The target is a bacterial acylphosphatase: MKLAEILVTGKVQGVWFRDFVKKNADVLNINGWVKNNNNGTVSITVEGKEKEIDRLIDKIKIGSLLSKVENVEVNWQPCFNKYNSFKIIR

The starting antibody Fv, with its heavy chain (HC) and light chain (LC) each numbered sequentially, is: VH: QVQLVQSGAEVKKPGASVKLSCKASGFTIIDYGISWVRQAPGQGLEWMGEIIPGIDLLNYAQKFQGRVTITADTSTSTAYMELSSLRSEDTAVYYCARSDDDDGGDDGKDSGRAFDSWGQGTLVTVSS VL: DIQMTQSPSSLSASVGDKVTITCHASQGIDDYLAWYQQKPGKAPKPLIYASSNLYSGVPSRFSGGGSGADYTLTISSLQPEDFATYYCQQTLEAPYTFGQGTKVEIK

The predicted pose of the binder on its target:
């Protein structure tokens, strides 16, 4: 079990990106949250098995159909099991 | 001009299925979410489910899970809703409604899943 | 599921009256609330999103307010075209539930 803090840069707001991330996190049984930032980026925090988080990151790099993902920064952290679901924070 | 134009009224017998269409003009549905909402005679509005074609997302209200199927044809910009095993209590006007992923719209406020455009509605009557 | 309860279920009013309709959510919904106007035989018309934001073309006599679980729609001076049924909707999470409606009738 690991935690990843993820920052996504590009055309990633107003393109169903948060809903895309939640759908994929739920399929992979990953908990955490996704949020649009005021500067146009998207922040994601996830807890789960490292292999499943890597699969989610691969999906994030592809992005939703209307998105254009330019950069994905990943910061790995120890997991404290803080989350029991995946939520869109608005 | 944004428009959702729905298929015409249907009369069905109990146990049948109905498939309704919702054609978008002035926008393409790949960019938006389409929800289906029904209203029984003299009753309020009831959300049935949604499709977001751009991310292959489908959500159904639990009450309709197993009986409702929502699809979209992005090449014709048309959404569909099929309801099976019809009962008399399924008699209602069925609306399609559009939502966008608004992260700051007109005033910088996220609208969530608010509906900014509605179809004219389709009456489905289920009678024996 | 988040239940939405409107009050009152109906009201009678005269042209020029101030009308207030309330909407209560079974949990906090963080201003993710919309209002719709519906006239007989017509589709709902969007009025307000995000608790207080008017859609383009909606008259300024309409206003929305509230926070947490409790929200209001206010019509400052009722006009003949405002006699309709009004619905609130929580827009936070699926299923995106509606209030039962408030019918505003001519007195």
């Amino acid at each position: 079990m690991k935690l990843a803090e993820i920052l996504v840069t590009g055309k990633v707001q107003g393109v169903w990106f948060r809903d895309f991330v939640k759908k994929n996190a739920d399929v992979l049984n990953i908990n955490g949250w996704v949020k649009n930032n005021n500067n146009g980026t998207v922040s994601i925090t996830v807890e789960g098995k490292e292999k499943e988080i890597d699969r989610l990151i691969d999906k994030i790099k592809i992005g939703s159909l209307l998105s254009k993902v330019e950069n994905v920064e990943v910061n790995w952290q120890p997991c404290f099991n803080k989350y029991n679901s995946f939520k869109i924070i608005r | 001009q944004v428009q959702l134009v729905q298929s015409g009224a249907e009369v069905k017998k109990p146990g049948a299925s109905v498939k309704l269409s919702c054609k978008a003009s002035g926008f393409t549905i790949i960019d938006y979410g389409i929800s289906w909402v029904r209203q029984a005679p003299g009753q309020g509005l009831e959300w049935m489910g949604e499709i977001i074609p751009g991310i292959d997302l489908l959500n159904y209200a639990q009450k309709f899970q197993g009986r409702v199927t929502i699809t979209a044809d992005t090449s014709t910009s048309t959404a569909y809703m099929e309801l099976s095993s019809l009962r008399s209590e399924d008699t209602a006007v069925y609306y399609c409604a559009r939502s966008d992923d608004d992260d700051g719209g007109d005033d910088g406020k996220d609208s969530g899943r608010a509906f900014d455009s509605w179809g004219q509605g389709t009456l489905v009557t289920v009678s024996s | 599921d988040i239940q939405m309860t409107q009050s009152p279920s109906s009201l009678s009013a005269s042209v020029g009256d101030k009308v207030t309709i309330t909407c209560h959510a079974s949990q906090g919904i963080d201003d993710y609330l919309a209002w719709y106007q519906q006239k007989p035989g017509k589709a709902p018309k969007p009025l307000i999103y995000a608790s207080s934001n008017l859609y383009s073309g909606v008259p300024s006599r309409f206003s929305g307010g509230g926070s947490g679980a409790d929200y209001t729609l206010t019509i400052s001076s009722l006009q003949p075209e405002d006699f309709a049924t009004y619905y609130c909707q929580q827009t936070l999470e699926a299923p995106y539930t509606f209030g039962q409606g408030t019918k505003v009738e001519i007195k």

Every structure and outcome here is computed, and none is measured in an experiment.

The first variant makes two replacements, HC Ile52 to Phe and LC Tyr32 to Ala, and its predicted affinity sinks far below that of the starting design, which remains the incumbent. The isoleucine rests against target Trp16 and the tyrosine against target Arg90. The variant cannot be placed reliably, so its contacts offer no explanation.

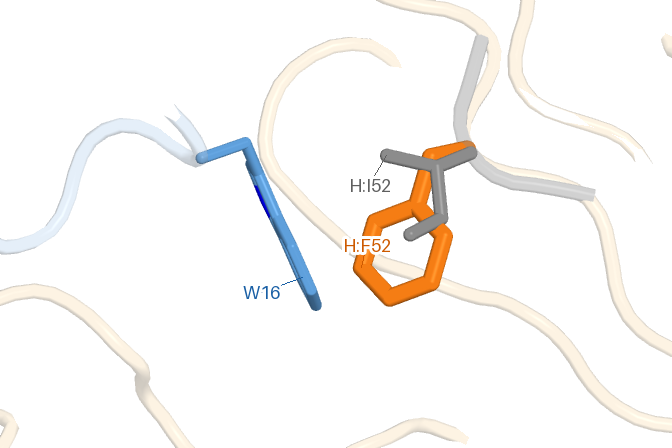
HC Ile52 to Phe near target Trp16, overlaid on the incumbent's pose, with the old side chain gray, the new one orange and the target blue. Here and below, any dashes link polar atoms that lie close in one sampled model; only those that persist from model to model count as bonds in the text.

According to the prediction, changing HC Ile52 to Leu, Gly54 to Leu and Asp100 to Ser gives worse binding than the incumbent. HC Leu54 reaches target Val15, Trp16, Leu65 and Leu66, but HC Ile30 and Asp31 lose their hold on those two leucines. The added bulk may displace useful neighbours.

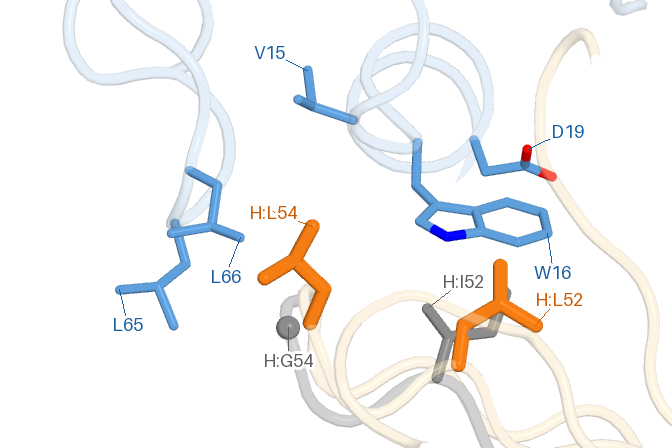
HC Gly54 to Leu and Ile52 to Leu, with target Val15, Trp16, Asp19, Leu65 and Leu66.

With HC Ile55 to Val and Asp103 to Glu, the modelled interaction loses strength. The shorter valine no longer reaches target Asp19, while the glutamate gives up contact with target Gln13 and a hydrogen bond to the Gly14 backbone. Either loss could matter.

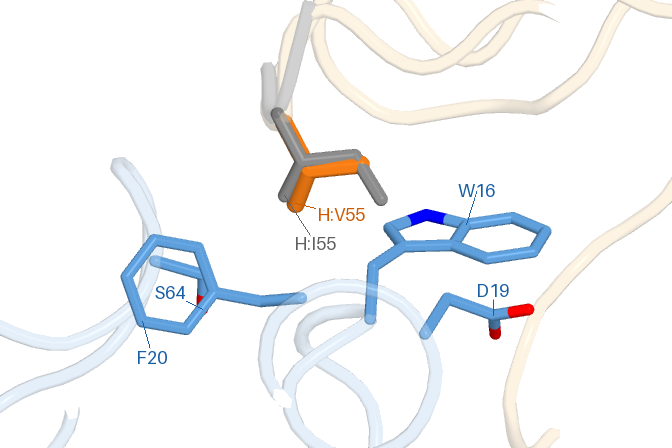
HC Ile55 to Val, with target Trp16, Asp19, Phe20 and Ser64.

The variant with HC Ile55 to Leu, Asp101 to Asn and Arg113 to Lys falls far below the incumbent in predicted affinity. No dependable pose emerges. In the incumbent, HC Asp101 and Arg113 form salt bridges with target Arg18 and Asp19, respectively. Neutral asparagine cannot keep the first, though this is only one possible cause.

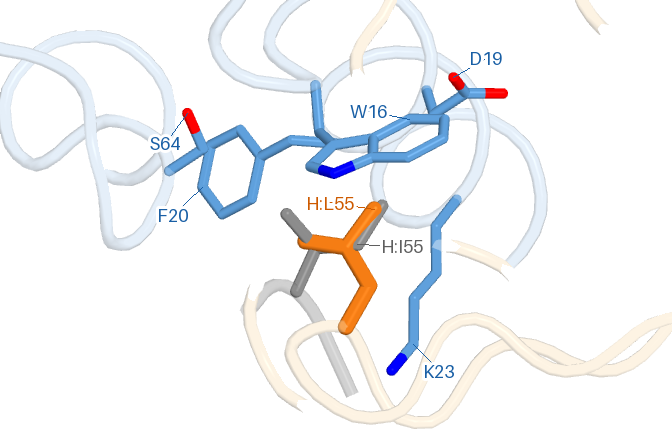
HC Ile55 to Leu, with target Trp16, Asp19, Phe20, Lys23 and Ser64.

A variant carrying HC Asp103 to Gln and Gly112 to Ala is predicted to bind about as well as the incumbent, and is not kept. HC Asp110 loses its salt bridges to target Arg18 and Arg90, perhaps offset by a new hydrogen bond from the HC Gly104 backbone to target Gln13.

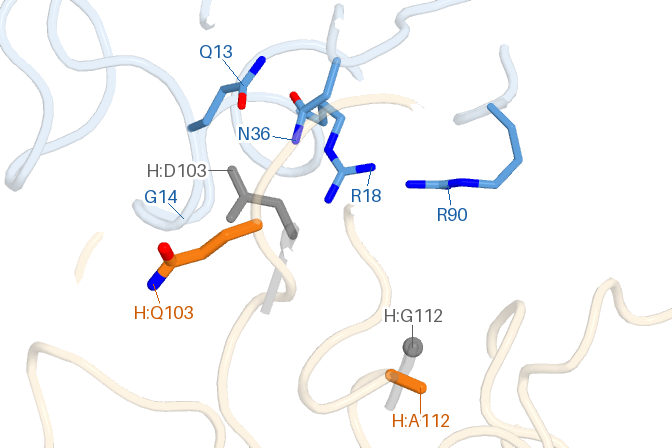
HC Asp103 to Gln and Gly112 to Ala, with target Gln13, Gly14, Arg18 and Arg90.

After HC Tyr32 to Thr and Ile55 to Val, the computed interaction weakens. HC position 32 only grazes target Trp16 either way, while the valine again misses target Asp19. Two setbacks sharing valine suggest that isoleucine's extra carbon is useful, although neither isolates it.

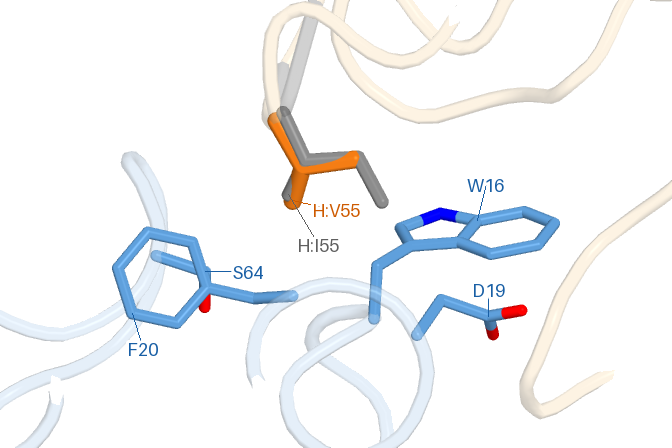
HC Ile55 to Val beside target Trp16, Asp19, Phe20 and Ser64.

With HC Asp31 to Glu and Asp110 to Glu, predicted affinity rises, and this variant becomes the incumbent. HC Glu31 keeps the backbone hydrogen bond to target Trp16 and the contact with Leu66, while HC Glu110 loses both salt bridges. The backbones of HC Gly104 and Gly105 now bond to target Gln13 and Asn38. The CDR-H3 loop may settle more favorably, but neither replacement can be credited alone.

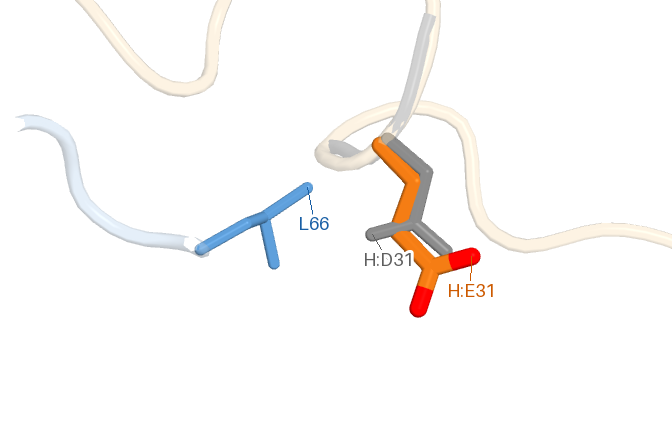
HC Asp31 to Glu beside target Leu66.

According to the prediction, the HC Gly33 to Trp and Gly54 to Val variant binds far worse than the incumbent. Both new side chains press against target Trp16, but the pose shifts. HC Ile30 leaves target Leu65, and HC Glu31 loses its hydrogen bond to target Trp16 and its contact with Leu66. There seems to be too little room for this much bulk.

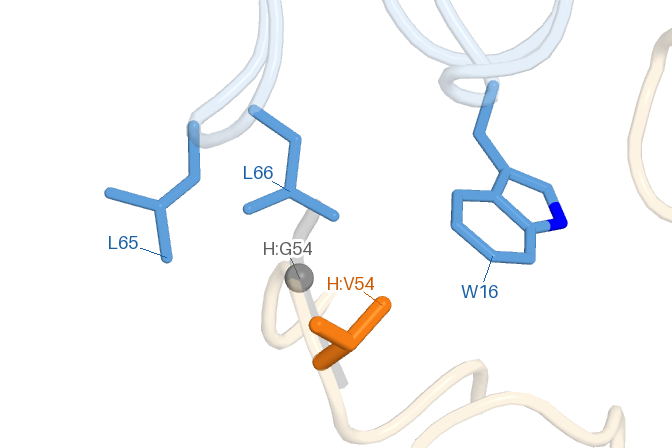
HC Gly54 to Val, with target Trp16, Leu65 and Leu66.

Pairing HC Ile30 to Pro with Asp103 to Glu costs the modelled interaction a great deal of strength. Proline still touches target Leu65, and the glutamate gains bonds to target Gly14, Arg18 and Asn36. However, HC Asp101 loses its salt bridge to target Arg18, and HC Ile55 leaves target Ser64. The new contacts may come at the expense of better ones.

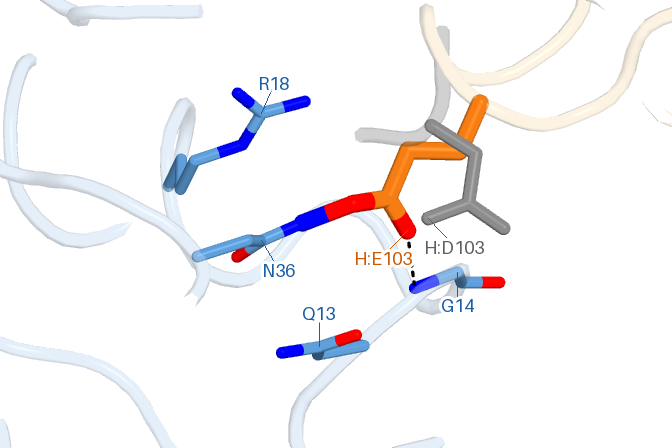
HC Asp103 to Glu near target Gln13, Gly14, Arg18 and Asn36, with the old binder overlaid on the new pose.

For HC Leu57 to Tyr with Gly104 to Asp, expected affinity drops below the incumbent's. Tyrosine lies against target Lys23 as leucine does, but the backbone hydrogen bonds from HC positions 104 and 105 to target Gln13 and Asn38 disappear. Glycine may permit a loop shape that aspartate resists.

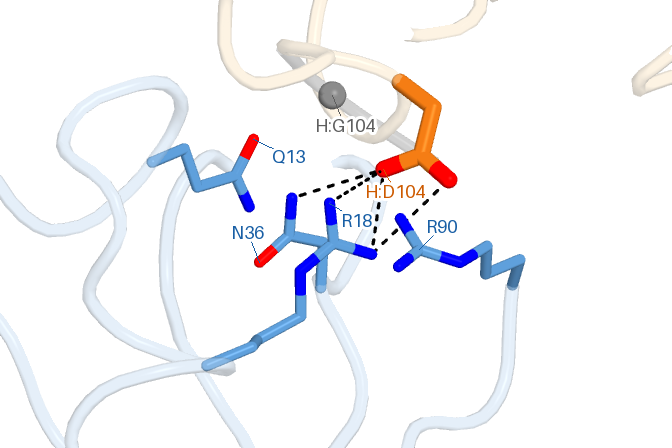
HC Gly104 to Asp, with target Gln13, Arg18, Asn36 and Arg90.

The variant with HC Ser99 to Thr, Asp101 to Gly and Asp102 to Ser is predicted to bind far worse. In the incumbent, both aspartates pair with target Arg18, and between them they hydrogen-bond to the target backbone from Gly14 to Trp16. Those bonds vanish. New contacts from HC Thr99 to target Trp16 and HC Asp103 to target Arg18 apparently cannot compensate.

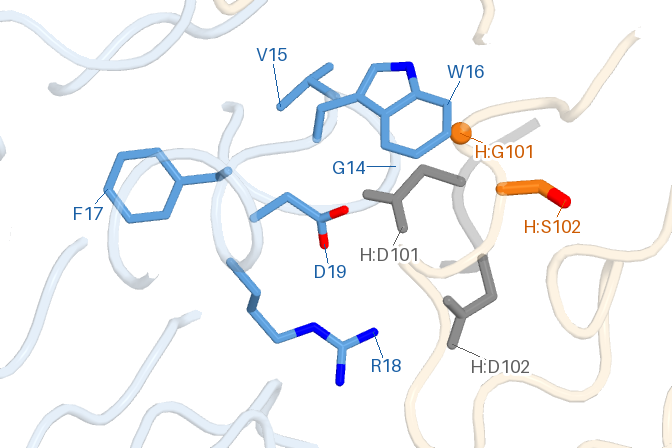
HC Asp101 to Gly and Asp102 to Ser, with target Gly14 through Asp19.

With HC Gly54 to Ala, HC Asp56 to Glu and LC Tyr32 to Leu, the computed interaction gains strength, and all three pass into the new incumbent. The alanine touches target Leu66 and makes a backbone-to-backbone hydrogen bond with Leu65. HC Glu56 and LC Leu32 preserve the contacts with target Lys23 and Arg90, respectively. HC Glu110 now forms salt bridges with target Arg18 and Arg90, though other CDR-H3 bonds are lost. A methyl group may fit where leucine and valine crowd, but its contribution is not isolated.

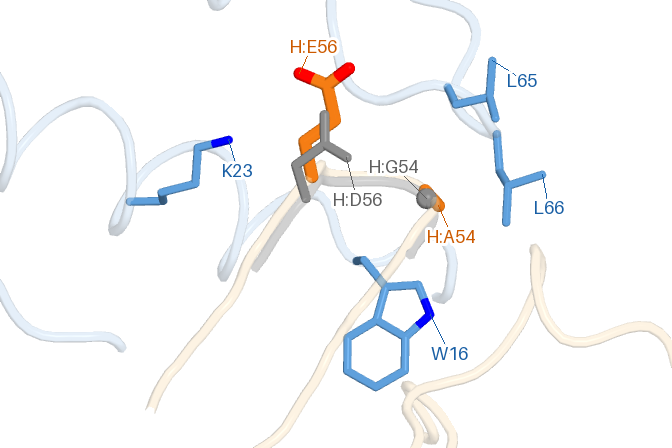
HC Gly54 to Ala and Asp56 to Glu, with target Trp16, Lys23, Leu65 and Leu66.

The HC Gly33 to Ala and Ile55 to Tyr variant's predicted affinity sinks far below the incumbent's. Alanine meets target Trp16, and tyrosine hydrogen-bonds to the target backbone at Trp16 and Phe20. Yet HC positions 54 to 56 lose their backbone bonds to target Leu65 and Lys23, suggesting that the large ring unseats CDR-H2.

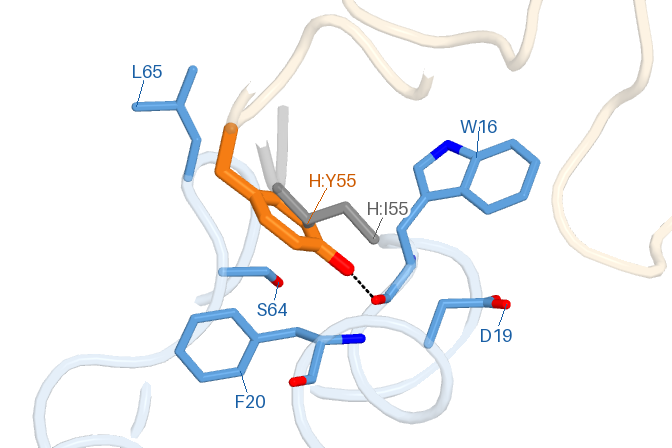
HC Ile55 to Tyr, with target Trp16, Asp19, Phe20, Ser64 and Leu65.

According to the prediction, HC Gly33 to Ala with Asp103 to Gly leaves binding about the same, so the incumbent stays. Alanine again meets target Trp16, and the removed aspartate has only glancing contacts to lose. Since alanine is tolerated here, tyrosine is the likelier cause of the preceding drop.

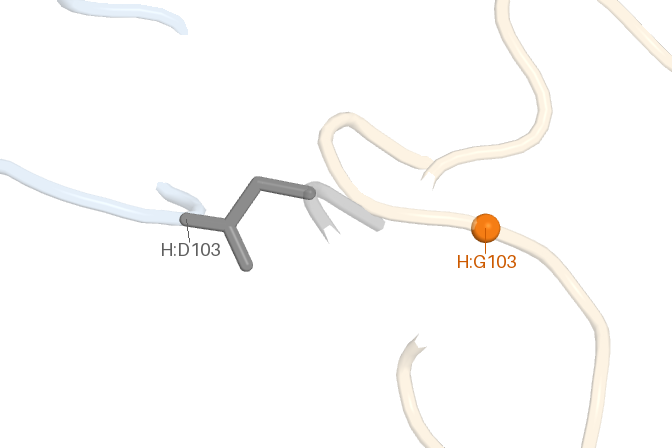
HC Asp103 to Gly, with the old binder overlaid on the new pose and no target residue near enough to draw.

With HC Glu31 to Asp and Asp103 to Ser, the modelled interaction roughly keeps its strength, and neither replacement is retained. The aspartate holds the backbone bond to target Trp16 but loses Leu66, while the serine touches target Gln13. HC Ala54 also loses its bond to target Leu65, so that bond seems dispensable here.

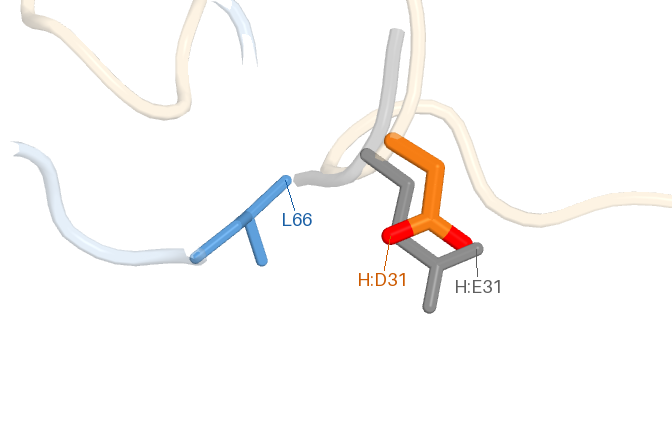
HC Glu31 to Asp beside target Leu66.

For HC Gly33 to Tyr with Asp103 to His, predicted affinity falls far below the incumbent's. Both original residues only brush the target, and the variant has no trustworthy pose to interpret. Crowding near target Trp16 is plausible, given the earlier result with tryptophan at HC position 33.

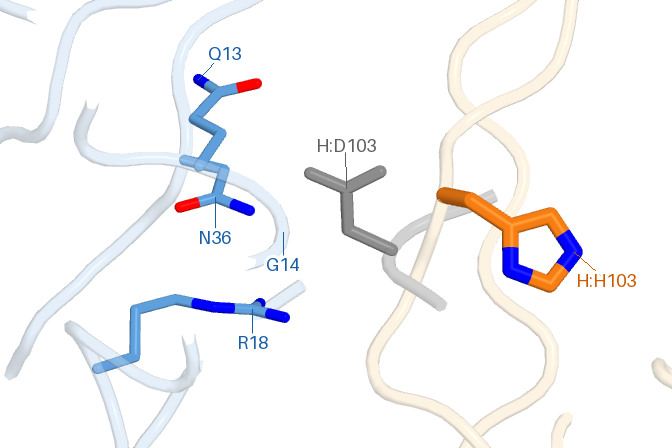
HC Asp103 to His, with target Gln13, Gly14, Arg18 and Asn36.

The best design overall carries HC Asp31 to Glu, Gly54 to Ala, Asp56 to Glu and Asp110 to Glu, plus LC Tyr32 to Leu. It is predicted to bind far better than the start, with a confidently modelled interface. Its sequence is: VH: QVQLVQSGAEVKKPGASVKLSCKASGFTIIEYGISWVRQAPGQGLEWMGEIIPAIELLNYAQKFQGRVTITADTSTSTAYMELSSLRSEDTAVYYCARSDDDDGGDDGKESGRAFDSWGQGTLVTVSS VL: DIQMTQSPSSLSASVGDKVTITCHASQGIDDLLAWYQQKPGKAPKPLIYASSNLYSGVPSRFSGGGSGADYTLTISSLQPEDFATYYCQQTLEAPYTFGQGTKVEIK

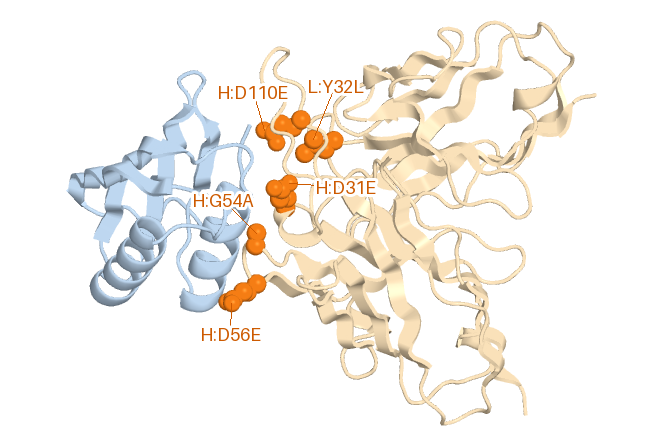
The final complex, with the target pale blue, the binder pale orange and side chains that differ from the start as orange spheres.

The predictions favor a binder that covers target Trp16, Phe20, Leu65 and Leu66 with aliphatic side chains: isoleucine at HC positions 30, 52 and 55, and a small alanine at 54. HC position 31 bonds to target Trp16 through its backbone and accepts either acidic residue. The backbones of HC Ile55 and Glu56 engage target Lys23, with HC Leu57 alongside.

They also favor complementary charge. HC Asp101 pairs with target Arg18 and bonds to the nearby backbone, HC Glu110 reaches target Arg18 and Arg90, and HC Arg113 faces target Asp19. Leucine suffices at LC position 32 to lie against target Arg90. HC position 103 tolerates glutamine, glycine or serine, whereas variants with glutamate or histidine there fare worse.

The changes to avoid appear to be aromatic rings at HC positions 33, 52 and 55, valine or leucine at 54 and 55, and the loss of HC Asp101 or Gly104. Because every variant combines replacements, these preferences remain inferences, but added contacts repeatedly fail to improve the prediction when they displace established ones around target Trp16.